Interviewer: A leucine sits in a loop of the target, a GRAM domain-containing protein from unclassified Candidatus Peregrinibacteria, and the starting minibinder hydrogen-bonds to its backbone.

The target sequence is MATKFELQQDENLLREEMVSYIKSKLHVQFGQMYLTTKRLVWSKNPNIFFGLIGMLFQALRGGVVFDIPLNDIASYENAQYGLNKKVLGIKLRDGTDLKFALSSKYEEWEQAFKSAGK

The starting binder is DLVLTEESVVAMLVGALDRGGPDMLRFVLDNIGLVVQGEEAKRLFDEAFERLKNMPPSERRAYAREFARRIRAILRRQQ

Predicted complex (target, then binder):
């Protein structure tokens, strides 16, 4: 069963928005990103795509793909991918690089990370 | 997963305007823009946003189809 995003008791949501995960230039997934006082979570949501193309569909099960404690994030930056200049780049302490296409300006996410102590 | 056929691009652009408005249109265009590059593509994307965001519903599908054809042609040349 796919894991749903749920806040823990001592955890507060700081920012939530529709954000795409960029696996590669030709492989992009729609979903939702959540920044909390403890972690950065990205949940895949295929229903965003099917809703846009007007298909009658039964809700496909998305689920949490990334659940990243804030202490595991080494750095973040404003990246660019193709024509898109609103890309959040996340480097994990283990060397993993993740990239996400944002709905909002990078600066709004930068402020959200700072409010989370990053 | 994002799939860029002529039909899917048209459906996403028209659907974004019909159900989400200019903000969803921007997000959809930004996602399509992940897979293309260059000044020709940039000009087409900038024009598409400005034209589509205020376009009467009856004209959206035809414009989106031509945009999709042009972007797919650019993508083919870049691959």
């Amino acid at each position: 069963m796919a894991t749903k995003f749920e806040l823990q008791q001592d955890e507060n949501l700081l920012r939530e928005e529709m954000v795409s995960y960029i696996k590669s230039k030709l492989h992009v997934q729609f979903g939702q990103m959540y920044l909390t006082t403890k972690r950065l979570v990205w949940s895949k949501n295929p229903n965003i795509f099917f809703g846009l193309i007007g298909m009658l569909f039964q809700a496909l099960r998305g689920g949490v793909v990334f659940d990243i404690p804030l202490n595991d994030i080494a750095s973040y930056e404003n990246a660019q991918y193709g024509l898109n200049k609103k890309v959040l780049g996340i480097k994990l302490r283990d060397g993993t690089d993740l990239k996400f296409a944002l709905s909002s300006k990078y600066e709004e996410w930068e402020q959200a990370f700072k409010s989370a102590g990053k | 997963d994002l799939v860029l056929t002529e039909e899917s691009v048209v459906a996403m652009l028209v659907g974004a305007l019909d159900r989400g408005g200019p903000d969803m249109l921007r997000f959809v265009l930004d996602n399509i823009g992940l897979v293309v590059q260059g000044e020709e593509a940039k000009r087409l994307f900038d024009e598409a946003f400005e034209r589509l965001k205020n376009m009467p519903p009856s004209e959206r599908r035809a414009y989106a189809r031509e945009f999709a054809r042009r972007i797919r042609a650019i993508l083919r040349r870049q691959q």

What surrounds that leucine?

Designer: Besides that residue, target Leu83, the site includes strands carrying Ser20 and Phe30 and a helical patch from Phe49 to Ile53. The structures and binding outcomes here are all computer predictions, with nothing measured. Each change is made to the binder and judged against the working design, the best so far.

Interviewer: Say we change Asp1 to Val, at the loop end that hydrogen-bonds to target His27 and Gln29. Gain, loss, or no real change in predicted binding?

Designer: A large loss, with no reliable placement of the binder. Valine's side chain cannot make those hydrogen bonds, which may explain it.

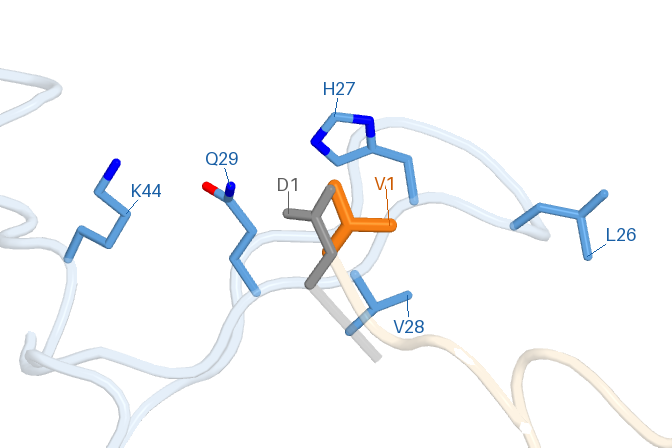
Asp1 to Val near target His27 and Gln29, with the old side chain gray, the new one orange and target residues blue. In every panel, a dashed line is a polar contact in that particular model; only those that persist from model to model count as bonds in the text.

Interviewer: Asn31, in helix 2, hydrogen-bonds to target Ser20 and rests against Phe30. Is the Asn31 to Thr design predicted to be a poorer binder?

Designer: Yes, far poorer, and its position is uncertain. The shorter threonine may not reach Ser20.

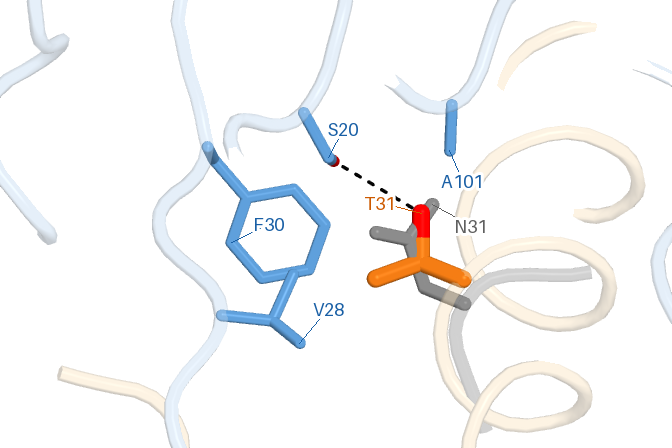
Asn31 to Thr near target Ser20 and Phe30.

Interviewer: Ser8, in helix 1, has no consistent target contact. How does Ser8 to Thr change predicted affinity?

Designer: It probably raises it, so Thr8 joins the working design. Threonine makes no consistent contact either, leaving the gain unexplained.

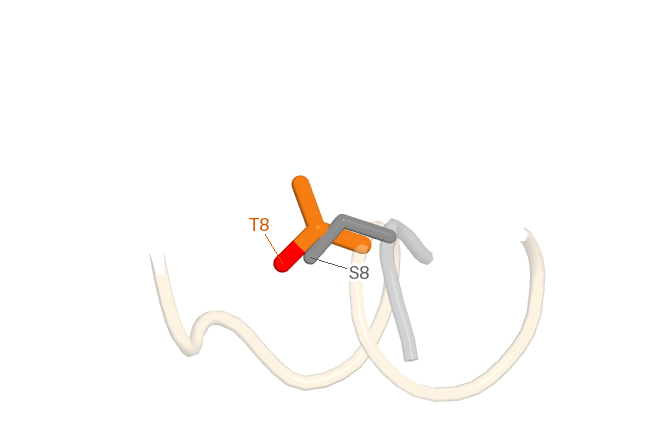
Ser8 to Thr, with no target residue close enough to show.

Interviewer: Give me a call on Leu2 to Phe with Arg26 to Ala. Leu2 touches target Val28 and pairs with its backbone, while Arg26 grazes Lys86. Keep, cut, or indifferent?

Designer: Indifferent; predicted binding is flat, and neither is carried forward. Phe2 retains its hold on target Val28 and adds Phe30 and Phe49, while Ala26 loses touch. More contact need not mean a better design.

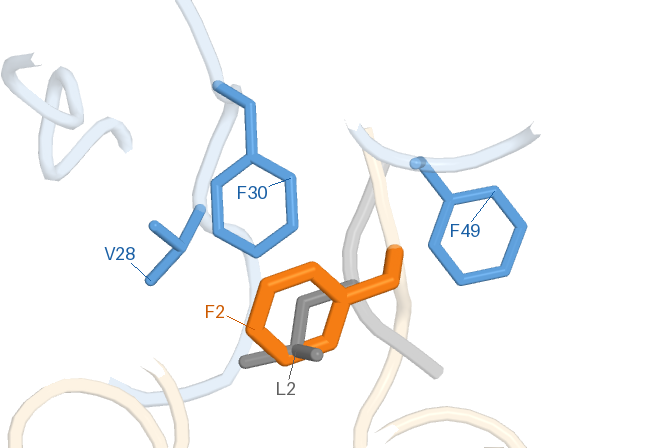
Leu2 to Phe near target Val28, Phe30 and Phe49.

Interviewer: Say we combine Asp1 to Pro with Arg26 to Tyr, replacing the partners of target His27, Gln29 and Lys86. Gain, loss, or no real change?

Designer: A large predicted loss, with no dependable arrangement. Proline, like valine, lacks aspartate's hydrogen-bonding side chain, but the tyrosine could also contribute.

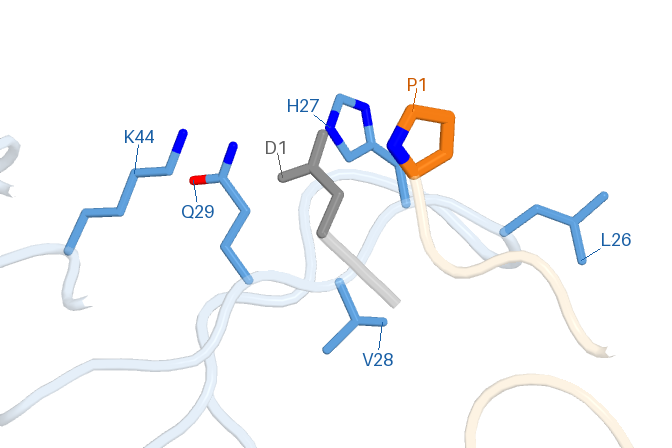
Asp1 to Pro, laid onto the earlier pose, near target His27 and Gln29.

Interviewer: With Thr8 in place, does Asn31 to Thr, at the contact with target Ser20 and Phe30, make a poorer binder?

Designer: Yes, far poorer in the prediction, and again without a trustworthy placement. Thr8 apparently cannot compensate for losing the asparagine.

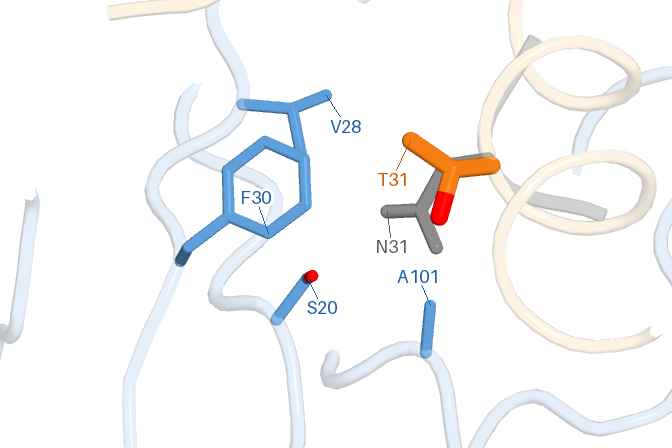
Asn31 to Thr beside target Ser20, Val28 and Phe30.

Interviewer: Glu39, in helix 3, makes no lasting target contact. How does Glu39 to Lys change expected affinity?

Designer: It probably lowers it sharply. Lysine makes no lasting contact either, so contacts offer no explanation. Reversing the charge might disturb the binder's own helix or its longer-range electrostatics.

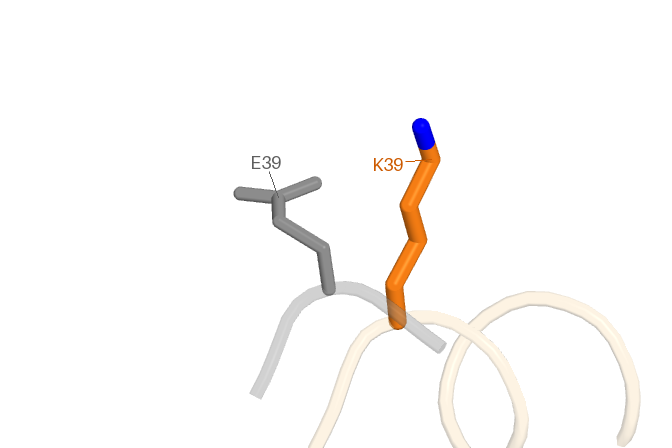
Glu39 to Lys, with no target residue near enough to draw.

Interviewer: In helix 1, Ala11 touches target Ile53, and Arg19 hydrogen-bonds to the backbone of Gly51 and Leu52. Keep or cut Ala11 to Val with Arg19 to Tyr?

Designer: Cut; predicted binding worsens. Val11 meets target Phe50 instead, and Tyr19 only brushes Ile48 and Gly51. Binder Met24 and Val28 lose target Leu52, and binder Val36 stops nestling against Leu83, though other contacts appear. The pair may shift how the binder sits, but neither change can be singled out.

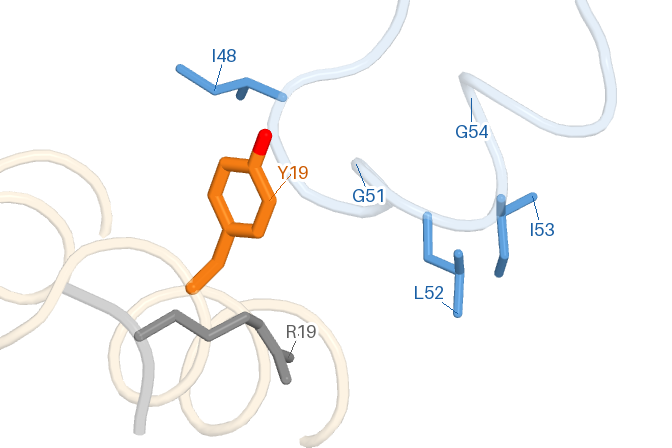
Arg19 to Tyr near target Ile48, Gly51 and Leu52.

Interviewer: Say we pair Asn31 to Tyr, at target Ser20 and Phe30, with Leu34 to Val. Leu34, also in helix 2, nestles among target Ile22, Val28, Tyr81, Asn84 and Ala101. Gain or loss?

Designer: A large predicted loss, with no credible bound position. Tyrosine may crowd its spot, valine may underfill the pocket, or both.

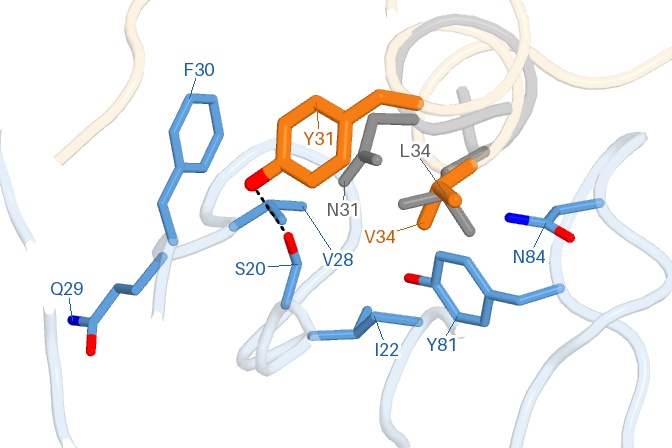
Asn31 to Tyr and Leu34 to Val near target Ser20, Ile22, Phe30 and Tyr81.

Interviewer: Is Arg19 to Lys a poorer binder, at the position that hydrogen-bonds to target Gly51 and Leu52?

Designer: No, it is predicted to be better, and it becomes the working design. Lys19 lies against Gly51 without those bonds, and binder Val28 eases off target Leu52. The bonds seem dispensable. A slimmer positive side chain may fit more easily, though the contacts don't establish why.

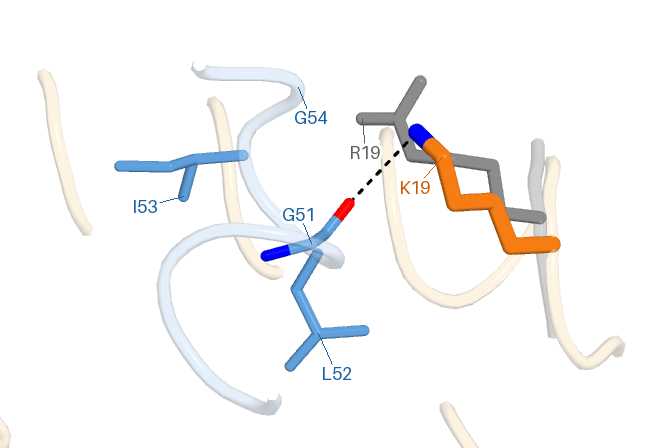
Arg19 to Lys near target Gly51 and Leu52.

Interviewer: Phe27, in helix 2, lies against target Met18, Val19, Leu102 and Ser103. How does Phe27 to Asp change predicted affinity?

Designer: It probably lowers it greatly, and the binder has no convincing placement. A small charged group is likely a poor substitute for a ring covering this largely nonpolar surface.

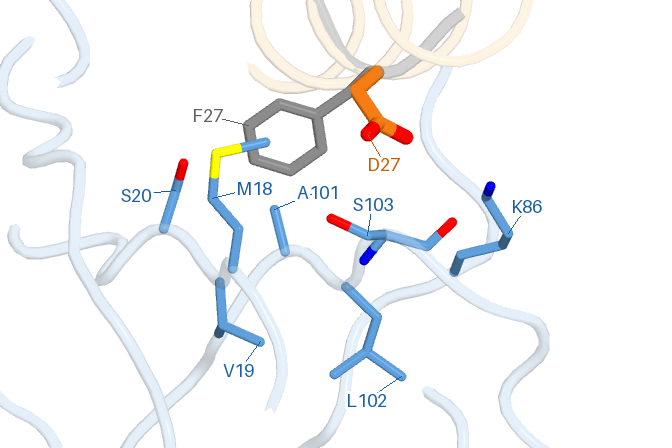
Phe27 to Asp, laid onto the earlier pose, near target Met18, Val19, Leu102 and Ser103.

Interviewer: Gly33, in helix 2, makes a backbone hydrogen bond with target Leu83. Your call on Gly33 to Arg?

Designer: Cut; predicted binding worsens drastically, and the arrangement becomes uncertain. Glycine probably lets the backbones approach closely, leaving little room for arginine.

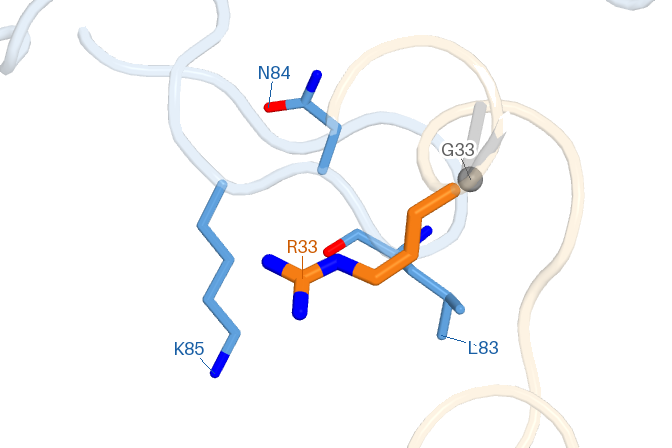
Gly33 to Arg, laid onto the earlier pose, near target Leu83, Asn84 and Lys85.

Interviewer: Say we make Val28 to Ile and Ile71 to Met. The binder's Val28, in helix 2, skims target Leu52, while Ile71, in helix 4, stays off the interface. Gain, loss, or no real change?

Designer: A predicted gain, and both enter the working design. Ile28 settles against target Phe30 and Leu52, while Met71 has no regular target contact. Isoleucine's extra carbon plausibly fills a nonpolar gap, but the two changes aren't tested separately.

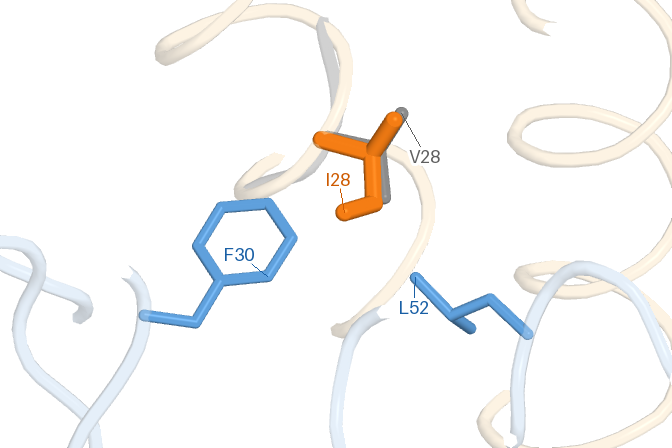
Val28 to Ile near target Phe30 and Leu52.

Interviewer: Ala73, in helix 4, is also off the interface. Is Ala73 to Glu a poorer binder?

Designer: No, it is predicted to be equivalent, so alanine stays. Glu73 finds no target partner, and binder Met24 loses target Leu52. This position may simply tolerate a charge.

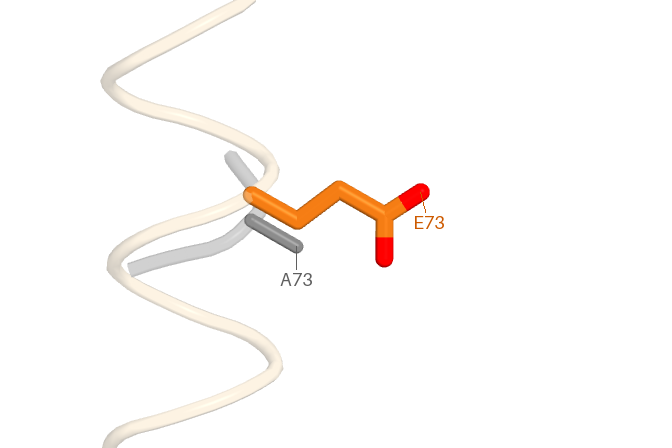
Ala73 to Glu, with no target residue within drawing range.

Interviewer: On this background, how does Asn31 to Thr, facing target Ser20 and Phe30, change expected affinity?

Designer: It probably lowers it steeply. This time the model places Thr31 against Phe30, but without the Ser20 hydrogen bond. That supports the idea that the polar link matters.

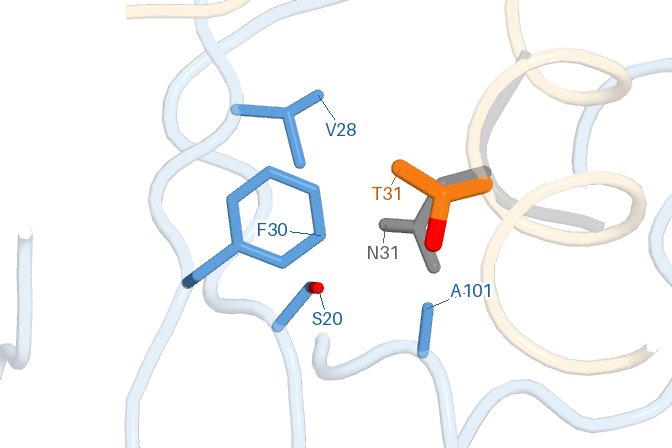
Asn31 to Thr among target Ser20, Phe30 and Ala101.

Interviewer: Gly38, in the loop before helix 3, lightly touches target Leu83. Keep, cut, or indifferent on Gly38 to Ser?

Designer: Cut; predicted binding worsens greatly. Serine retains that light touch, and binder Met24 loses target Leu52, which hardly explains so large a drop. The loop may need a backbone shape that glycine adopts most easily.

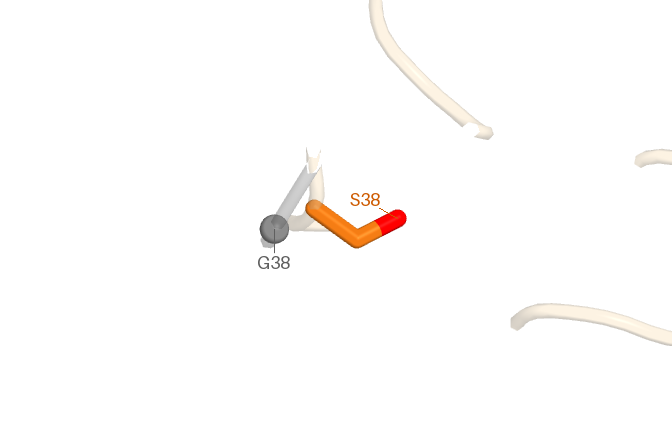
Gly38 to Ser, with no target residue close enough to appear.

Interviewer: Say we change Asn31 to Asp, again at target Ser20 and Phe30. Gain, loss, or no real change?

Designer: A large predicted loss, with no reliable bound arrangement. Aspartate has nearly asparagine's shape, but it is charged and its side chain cannot donate a hydrogen bond. The spot seems to need a neutral amide as well as the right reach.

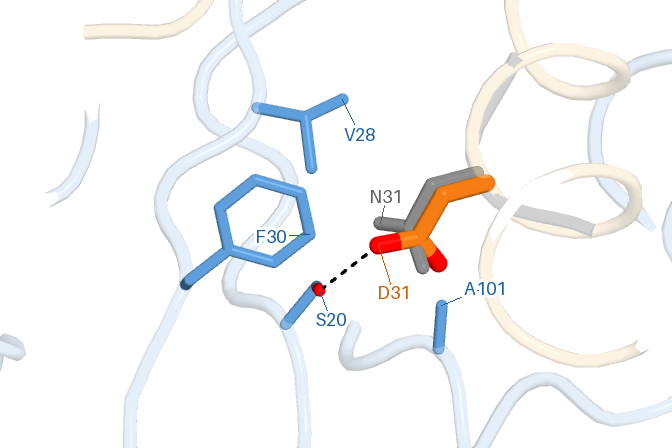
Asn31 to Asp near target Ser20 and Phe30.

Interviewer: Phe27 now touches target Phe30 along with Met18, Val19, Leu102 and Ser103. Is Phe27 to Gly a poorer binder?

Designer: Yes, far poorer by prediction, with its position unresolved. Glycine adds no charge, so losing the ring may be enough to explain both replacements, although glycine can also loosen a helix.

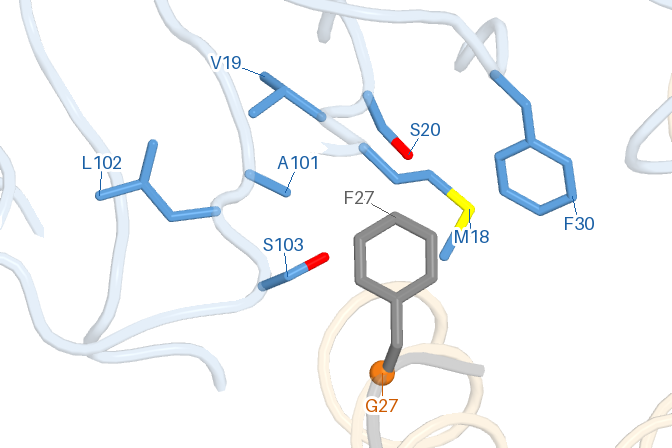
Phe27 to Gly, laid onto the earlier pose, near target Met18, Val19, Phe30 and Leu102.

Interviewer: Phe45, in helix 3, rests on target Leu83. How does Phe45 to Ile change predicted affinity?

Designer: It probably raises it, and Ile45 joins the working design. Isoleucine only grazes Leu83, and binder Ala41 loses that contact. Elsewhere, binder Val3 and Thr8 gain target Phe49, and Asp1 regains its hydrogen bond to His27. The smaller side chain may let the binder settle differently.

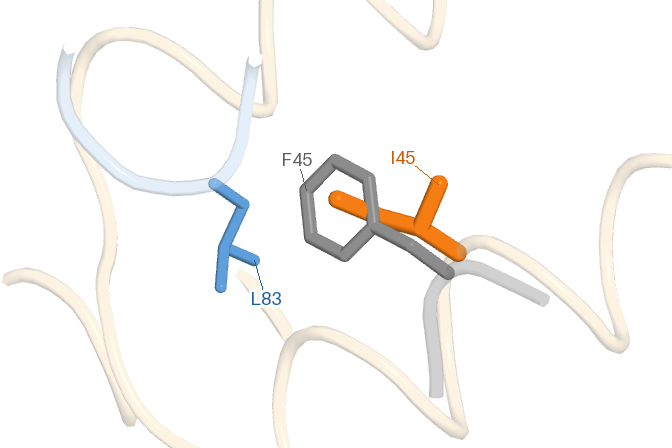
Phe45 to Ile near target Leu83.

Interviewer: Which design comes out best overall?

Designer: That one, carrying Ser8 to Thr, Arg19 to Lys, Val28 to Ile, Phe45 to Ile and Ile71 to Met. It is predicted to bind far better than the start, and its interface is modelled with confidence.

Its sequence is DLVLTEETVVAMLVGALDKGGPDMLRFILDNIGLVVQGEEAKRLIDEAFERLKNMPPSERRAYAREFARRMRAILRRQQ

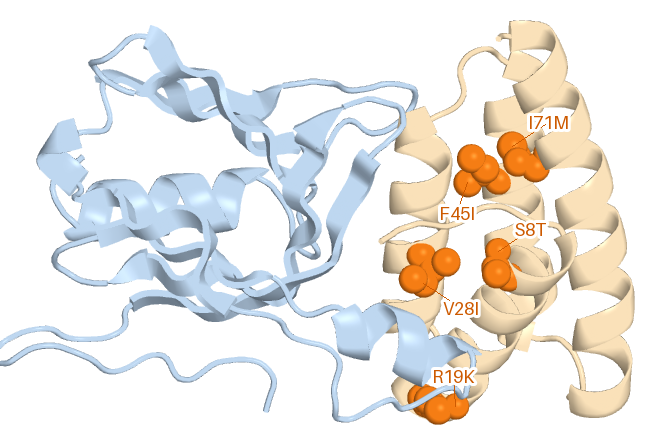
The whole final complex, with the target pale blue, the binder pale orange and the changed side chains as orange spheres.

Interviewer: So what does this target want from a binder?

Designer: The predictions favor an interface built around helix 2. That means a large nonpolar ring at binder position 27 against target Met18, Val19 and Leu102, a neutral asparagine at 31 for target Ser20, and glycine at 33, where the backbone meets target Leu83. Binder Leu34 fills the pocket by target Ile22 and Tyr81, and binder Asp30 forms a salt bridge with target Lys86, though neither is tested alone. Binder Val36 adds another backbone bond to Leu83.

Around that core, they favor binder Asp1 by target His27, lysine at 19 by target Gly51, threonine at 8 by target Phe49, and isoleucine over phenylalanine at 45. Isoleucine at 28 appears to suit target Phe30 and Leu52, but shares its credit with binder Met71.

They argue against shrinking the binder's Phe27, swapping its Asn31 even for a close relative, or putting valine in place of Asp1. They also disfavor arginine at 33, serine at 38 and lysine at 39, the last two despite little or no contact with the target.